Designing a nanobody against Chroococcidiopsis excisionase

Target, excisionase from Chroococcidiopsis: MKTANRFQEGDRLLPIEIAKTELEAKLGVGWSRKSIKRKIDQGCPFAWKQGIHYIQIGNKLASVNVDAILRELV

Starting nanobody, numbered sequentially along its chain: EVQLQASGGGLVQAGGSLRLSCAASRSLLDFFYNGWYRQAPGKQRELVASIWSDGSTNYPDSVKGRFAISRDNAENTVYLQMNSLKPEDTAVYYCNTVGLDHRAFWGQGTQVTVSS

The two are predicted to dock like this:
């Protein structure tokens, strides 16, 4: 069933500076570093999880699993 | 290609300890991220420990202070030391790695069962 593992073999865990560029190119406005962090902190409109869709160290957004995010939006 | 083999799981009583091992087929110097994840039946896989090439670590509150991740570059092995185990820690534990090309590779799971 597709609810078991959202961080898959071959997924790309990209540094935030690279990830934001790819996400903006594919999805348009609203995917800056600040906007991604706001989505994470508010838990809406998506229920993303640490270690699955993103990695924060302390309060700093370090990396994003762009493939997991794109899979959930498409 | 990277192969990861997780081991060290088993049956343990609450309050006990286990050390999990994740042996890599390549040098750990080829990876900038190593993680331990767990999955209980009917639940999503969740991160329980991560270690970065600069030595930084990260833990969720549910295991912080009880679990410790470490790397042994000479043995190409990542460890998860699990102390003060609880029945809620019962799960299949998986390790992964992310290489310098930023792609993730996963090992097979090892079962940890904590009895009350």
């Amino acid at each position: 069933m597709k609810t078991a593992n959202r961080f898959q073999e071959g997924d790309r865990l990209l540094p935030i500076e690279i990830a934001k560029t790819e996400l903006e190119a594919k999805l348009g406005v609203g995917w800056s570093r600040k906007s991604i962090k706001r989505k994470i902190d508010q838990g809406c409109p998506f229920a993303w999880k640490q270690g699955i869709h993103y990695i924060q160290i302390g309060n700093k957004l370090a990396s994003v699993n762009v493939d997991a995010i794109l899979r959930e939006l498409v | 290609e990277v192969q990861l083999q997780a081991s060290g799981g088993g049956l343990v009583q609450a309050g006990g300890s286990l050390r999990l091992s994740c042996a890599a087929s390549r040098s750990l110097l080829d990876f900038f991220y190593n993680g331990w994840y767990r999955q209980a039946p009917g639940k999503q896989r969740e991160l329980v420990a991560s270690i970065w090439s600069d030595g930084s670590t990260n833990y969720p509150d549910s295991v912080k202070g009880r679990f410790a991740i470490s790397r042994d570059n000479a043995e190409n092995t990542v460890y998860l030391q699990m102390n003060s185990l609880k029945p809620e820690d019962t799960a299949v534990y998986y390790c992964n790695t992310v290489g310098l090309d930023h792609r993730a590779f996963w090992g097979q799971g090892t079962q940890v069962t904590v009895s009350s």

Every structure and every effect on binding described here is predicted by computation, not measured.

1. Does H102→Y/F105→H do anything to binding? In the binder's CDR3, H102 hydrogen-bonds to the backbone of target L13 and rests against L14 and P15, while F105 only grazes target E9. Yes, it is predicted to strengthen binding, and this candidate becomes the working design. Y102 keeps the backbone pairing and also reaches target I18, and H105 hydrogen-bonds to E9. A longer ring plausibly suits the hydrophobic patch, and a polar ring the glutamate, though either could account for the gain.

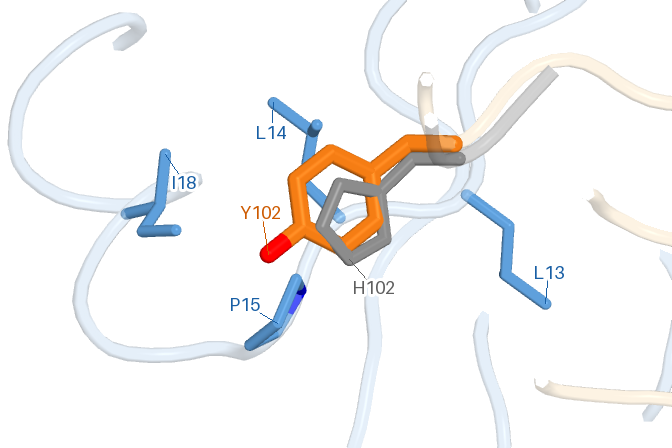
H102→Y beside target L13, L14, P15 and I18, with the old side chain gray, the new one orange and the target's residues blue. Throughout, dashed lines are the polar contacts of just the one model drawn; only those that persist from model to model count as bonds in the text.

2. Is Y33→N/R103→Y affinity-enhancing, affinity-reducing or neutral? Y33, in CDR1, lies against target L13 and I55. R103, in CDR3, hydrogen-bonds to the backbone of target G10 and touches R12 despite their shared charge. The pair is predicted to be strongly affinity-reducing. No reliable bound structure emerges, but lost hydrophobic cover at 33 or the lost arginine hydrogen bond could be responsible.

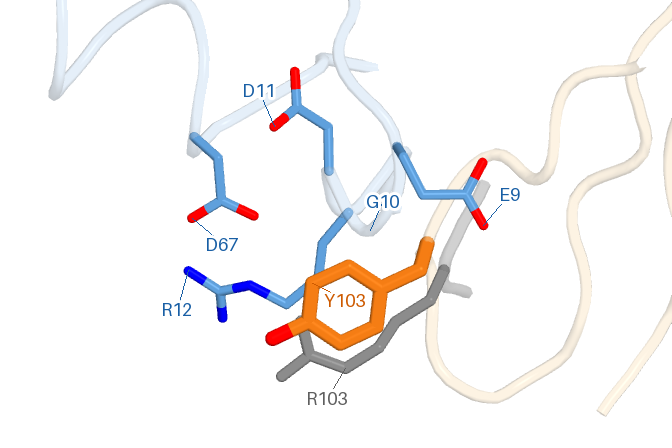
R103→Y, overlaid on the earlier design's pose, near target E9, G10, D11, R12 and D67.

3. Would you agree that Y33→Q/Y102→L makes a better binder? These binder tyrosines cover target L13 and I55, and L14, P15 and I18, respectively. The prediction disagrees: it binds far worse. The model cannot place this candidate with confidence, perhaps because two rings leave hydrophobic surfaces at once.

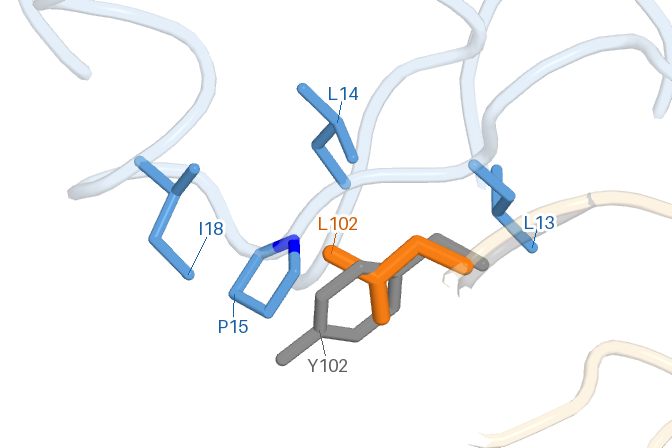
Y102→L with target L13, L14, P15 and I18.

4. Does S56→T/A104→G help or hurt? S56, in CDR2, makes no lasting contact. A104, in CDR3, touches target F7 and pairs its backbone with G10 and D11. It helps predicted binding, and both substitutions join the working design. T56 now meets target I57, probably through its added methyl group. G104 gives up the F7 contact but keeps the backbone bonds, and may let the chain sit more comfortably. In the binder's framework, W106 gains contact with target N5 and packs less on E9, while Y37 leaves F7.

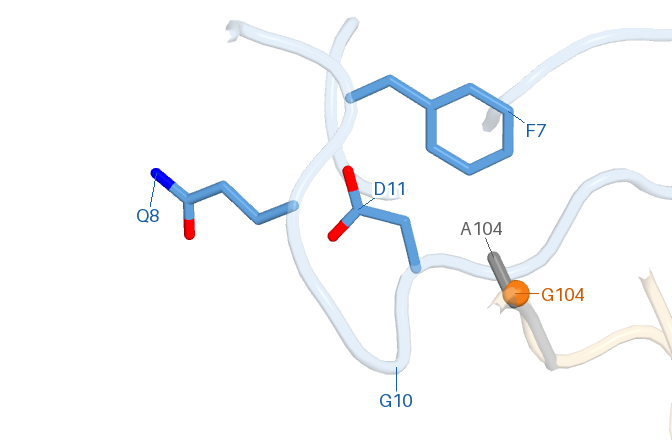
A104→G beside target F7, Q8, G10 and D11.

5. Is V98→S/Y102→D a stronger binder than the working design, or a weaker one? In CDR3, V98 sits against target L13, and Y102 spans L14, P15 and I18. It is predicted to be a much weaker one, with no dependable pose. Both replacements are small and polar, and burying them against hydrophobic side chains would probably cost more than it returns.

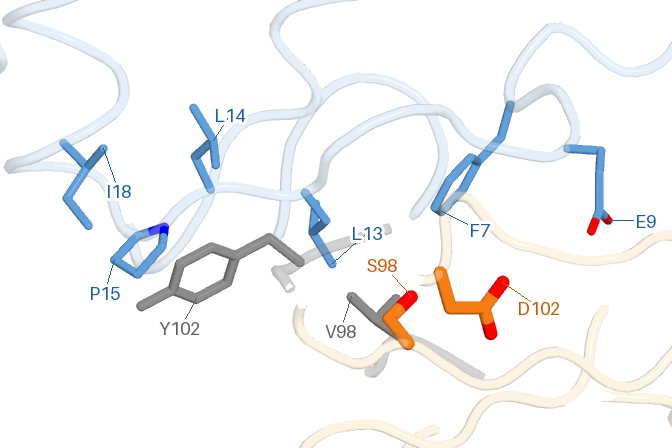
Y102→D and V98→S, overlaid on the earlier design's pose, near target F7, E9, L13, L14, P15 and I18.

6. Is F32→M/Y102→E likely to strengthen binding? F32, in CDR1, just brushes target L13, while Y102 covers the patch around P15. No, it is expected to weaken binding greatly, and the model settles on no trustworthy complex. Since F32 touches so little, the charge on a hydrophobic patch is the likelier cause, although the pair does not isolate it.

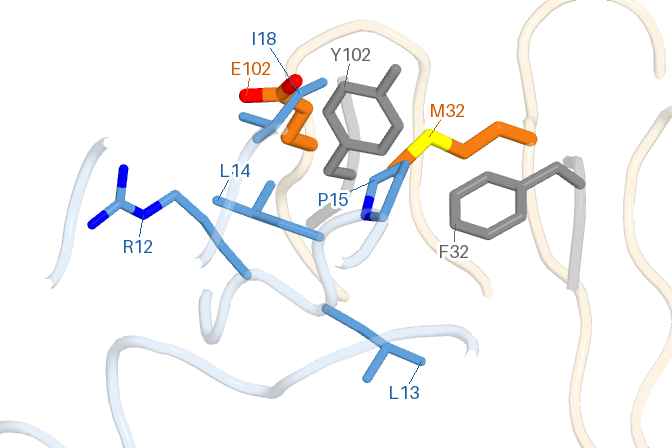
Y102→E and F32→M with target R12, L13, L14, P15 and I18.

7. Does F32→L/G104→D change binding at all? Binder F32 is at the fringe of target L13, and G104 pairs its backbone with target G10 and D11. Yes, it sharply weakens predicted binding, and the pose becomes uncertain. An aspartate at 104 may crowd the backbone pairing and bring a negative charge close to target D11.

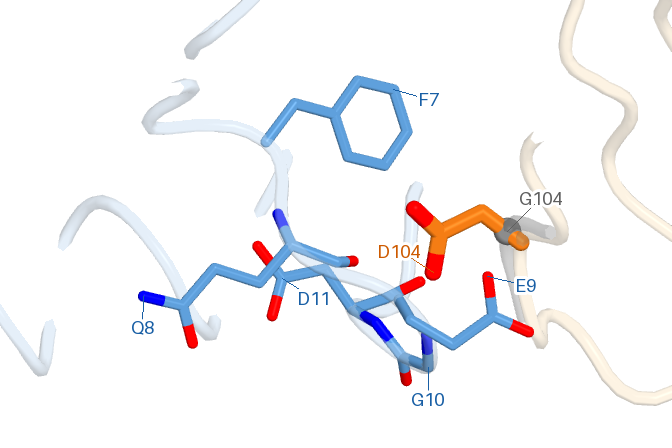
G104→D, overlaid on the earlier design's pose, near target F7, Q8, E9, G10 and D11.

8. How would you categorise the effect of V98→A/R103→H on affinity? Binder V98 contacts target L13, and R103 lies along target G10 and R12, hydrogen-bonding to the G10 backbone. It is computed to be strongly affinity-reducing. A98 still touches L13, and H103 still touches G10 and R12, but the arginine's hydrogen bond is gone. Binder Q39 and R45 also lose hold of target T3 and N5. The shorter side chains may seat the binder less well, outweighing any relief from charge repulsion.

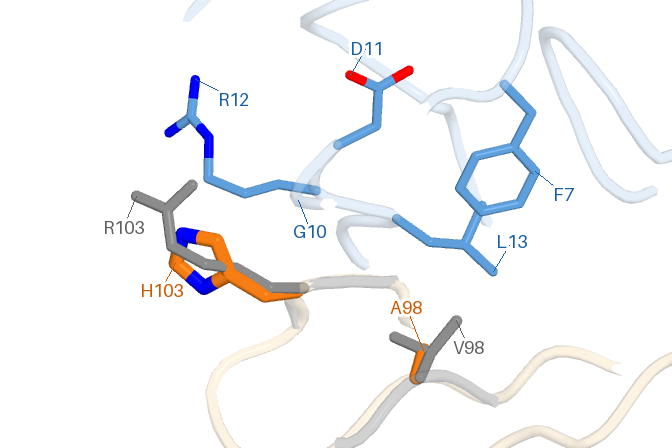
R103→H and V98→A with target F7, G10, D11, R12 and L13.

9. Suppose someone claims that N58→L/H105→N improves on the working design: do you agree? N58, in CDR2, hydrogen-bonds to target Q50, and H105 both touches and hydrogen-bonds to target E9. The model disagrees, predicting far poorer binding. L58 only leans on Q50, N105 scarcely reaches E9, and the framework's contacts with target T3 and N5 disappear. Losing the two hydrogen bonds is a plausible explanation.

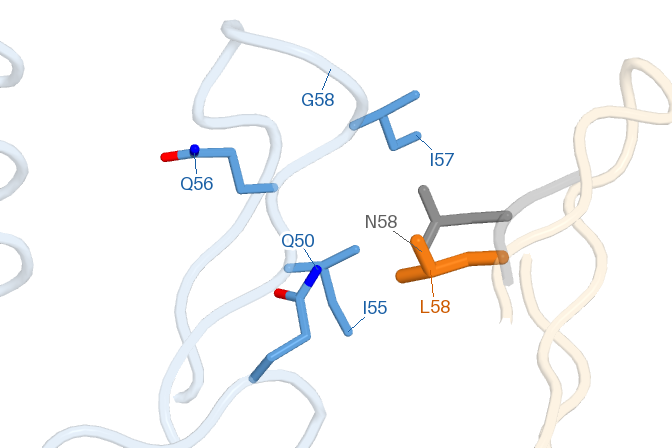
N58→L beside target Q50, I55, Q56, I57 and G58.

10. Does F32→R/Y33→F help binding or hurt it? In CDR1, F32 skims target L13, and Y33 rests on L13 and I55. It is predicted to help, and the working design takes both substitutions. R32 has no persistent target contact, and F33 keeps I55 but no longer packs against L13. The contacts do not explain the gain. Arginine may suit an exposed position, or dropping the hydroxyl may suit the hydrophobic surroundings.

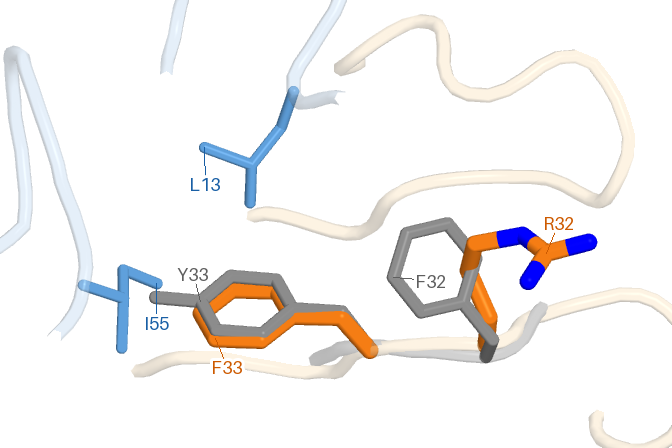
Y33→F and F32→R with target L13 and I55.

11. Which better describes F33→M/H105→Y, a stronger binder or a weaker one? Binder F33 lies on target I55, and H105 hydrogen-bonds to target E9. A weaker one, by prediction. M33 still reaches I55, but Y105 makes only glancing contact with E9, and binder Y37 and W106 lose contact with target I52 and N5, respectively. Histidine may have the best geometry for E9, since phenylalanine, asparagine and tyrosine all miss that bond, though M33 could share the blame.

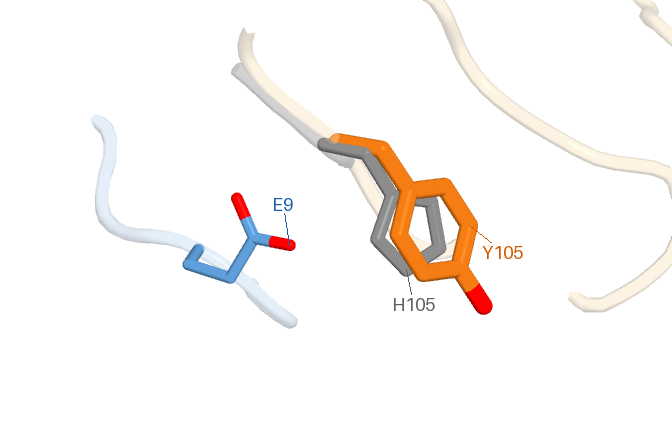
H105→Y beside target E9.

12. Is N58→R/Y102→W likely to tighten binding? In the present working design, binder N58 only brushes target Q50 and Q56 to G58, while Y102 covers target L14, P15 and I18. No, the prediction is that it weakens binding. R58 gains a hydrogen bond to the backbone of target Q56. W102 keeps the L13 backbone pairing and touches L14 and P15, but misses I18, which suggests that shape matters more than ring size here.

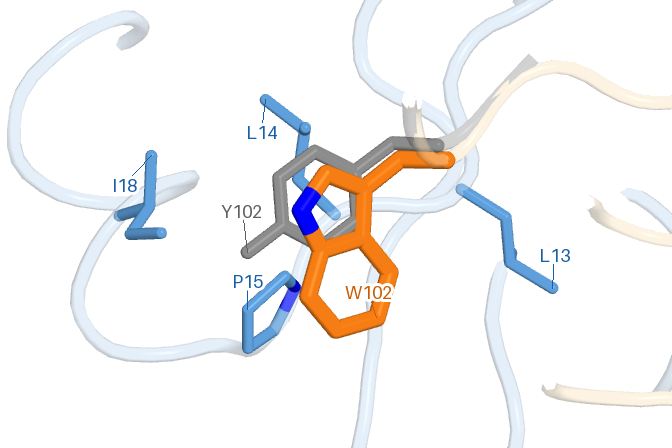
Y102→W beside target L13, L14, P15 and I18.

13. Does W52→F/N58→L do anything to binding? In CDR2, W52 sits on target I55 and I57, and N58 lies loosely near Q50. Not really, the predicted effect is about neutral, and the working design stays as it is. F52 covers both isoleucines and L58 remains peripheral, though binder T56 loses contact with I57. A smaller ring seems sufficient at 52. The tolerance of L58 also points to H105→N as the problem in candidate 9, although the background differs.

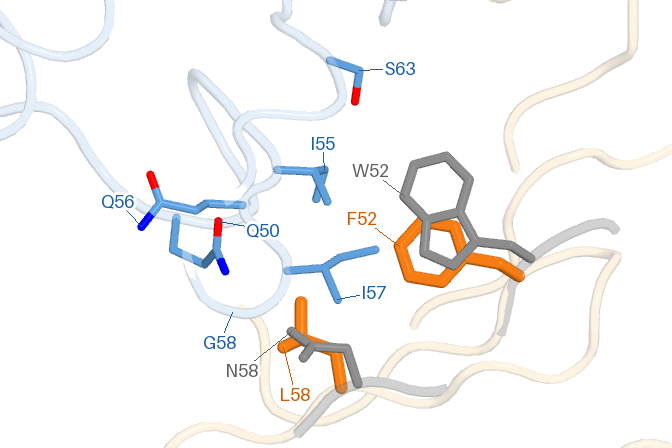
W52→F and N58→L with target Q50, I55, Q56, I57, G58 and S63.

14. Would you class F33→Y/Y102→L as enhancing affinity, reducing it or leaving it alone? Binder F33 contacts target I55, and Y102 reaches across target L14 and P15 to I18. It is predicted to reduce affinity severely. Y33 still touches I55, and L102 keeps the backbone pairing and the L14 and P15 contacts, but falls short of I18. Earlier working designs carried Y33, so leucine is the likelier main cause, though the restored hydroxyl may contribute.

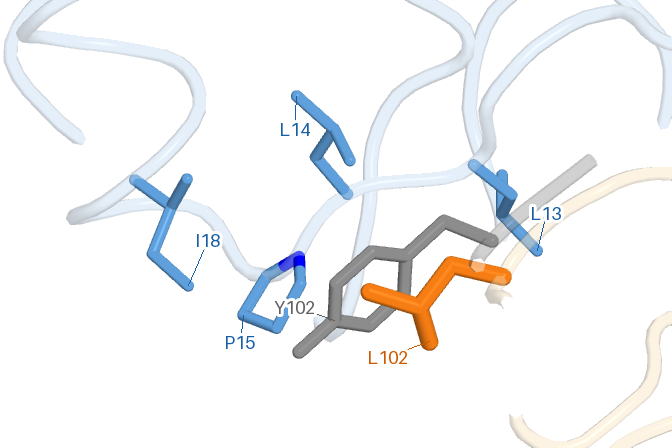
Y102→L with target L13, L14, P15 and I18.

15. Do you agree or disagree that N96→E/G104→R binds better than the working design? In CDR3, N96 lightly touches target F7, and G104 pairs with the backbone of target G10 and D11. The prediction disagrees, giving much worse binding. E96 makes no stable contact. R104 keeps the pairing, touches target F7, D11 and L13, and hydrogen-bonds to the G51 and I52 backbone. Yet binder Y37, Q44 and R45 lose contacts with target I52, R6 and N5, respectively. The bulky arginine may displace the framework, or E96 may carry a cost of its own.

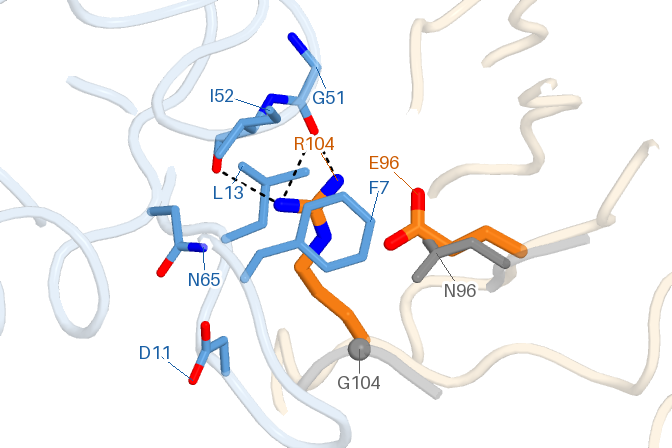
G104→R and N96→E with target F7, D11, L13, G51, I52 and N65.

16. Does N96→D/R103→L help or hurt? Binder N96 is at the edge of target F7, and R103 touches target R12 and hydrogen-bonds to the G10 backbone. It hurts predicted binding badly, leaving no credible pose. Leucine cannot donate that hydrogen bond, and an acid at 96 may also be unwelcome, as both candidates carrying one fare poorly.

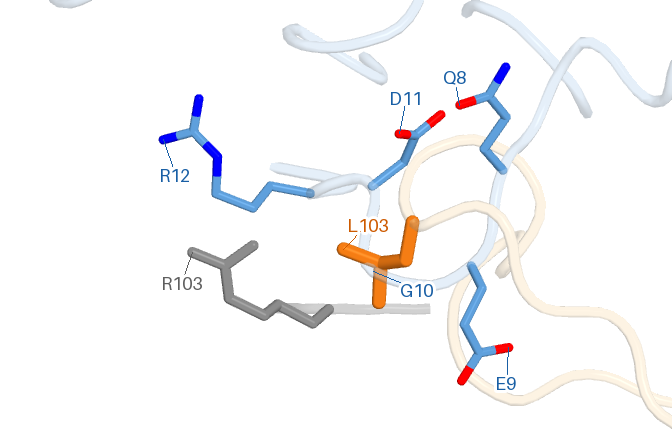
R103→L, overlaid on the earlier design's pose, near target Q8, E9, G10, D11 and R12.

The best design overall is candidate 10, which carries F32→R/Y33→F/S56→T/H102→Y/A104→G/F105→H. It has a confidently modelled interface and is predicted to bind far better than the starting nanobody.

Its sequence: EVQLQASGGGLVQAGGSLRLSCAASRSLLDFRFNGWYRQAPGKQRELVASIWSDGTTNYPDSVKGRFAISRDNAENTVYLQMNSLKPEDTAVYYCNTVGLDYRGHWGQGTQVTVSS

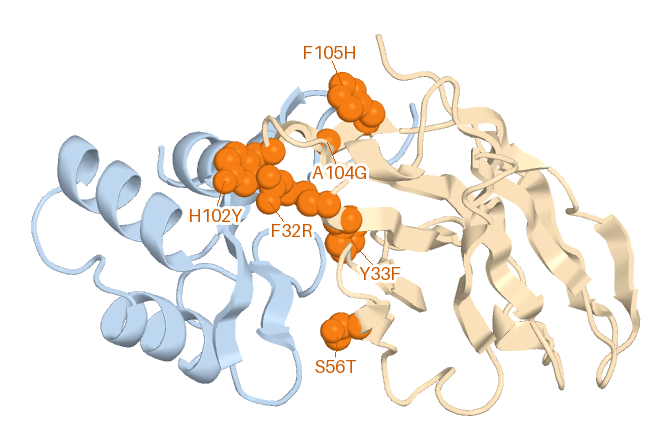
The whole final complex, with the target pale blue, the binder pale orange and side chains that differ from the start as orange spheres.

What does this target want from a binder? The predictions favor a CDR3 that pairs its backbone with the target strand from G10 to L13, through binder positions 102 and 104. Along that stretch they favor tyrosine at 102 to reach target I18, arginine at 103 to bond to the G10 backbone, glycine at 104 and histidine at 105 to bond to target E9. Binder V98 covers target L13, and framework W106 rests on target N5 and F7.

On the target's I55 and I57, the predictions favor aromatic rings at binder positions 33 and 52, with threonine at 56 alongside. Framework Y37, Q44, R45 and L47 complete the interface around target N5, R6, G51 and I52. Binder positions 32 and 58 are peripheral and appear more forgiving.

The predictions argue against small polar or acidic side chains on the hydrophobic patches, large or charged ones at 104, acids at 96, and replacing R103 merely because it sits near target R12. Every substitution was tried in a pair, so these preferences for single positions remain inferences.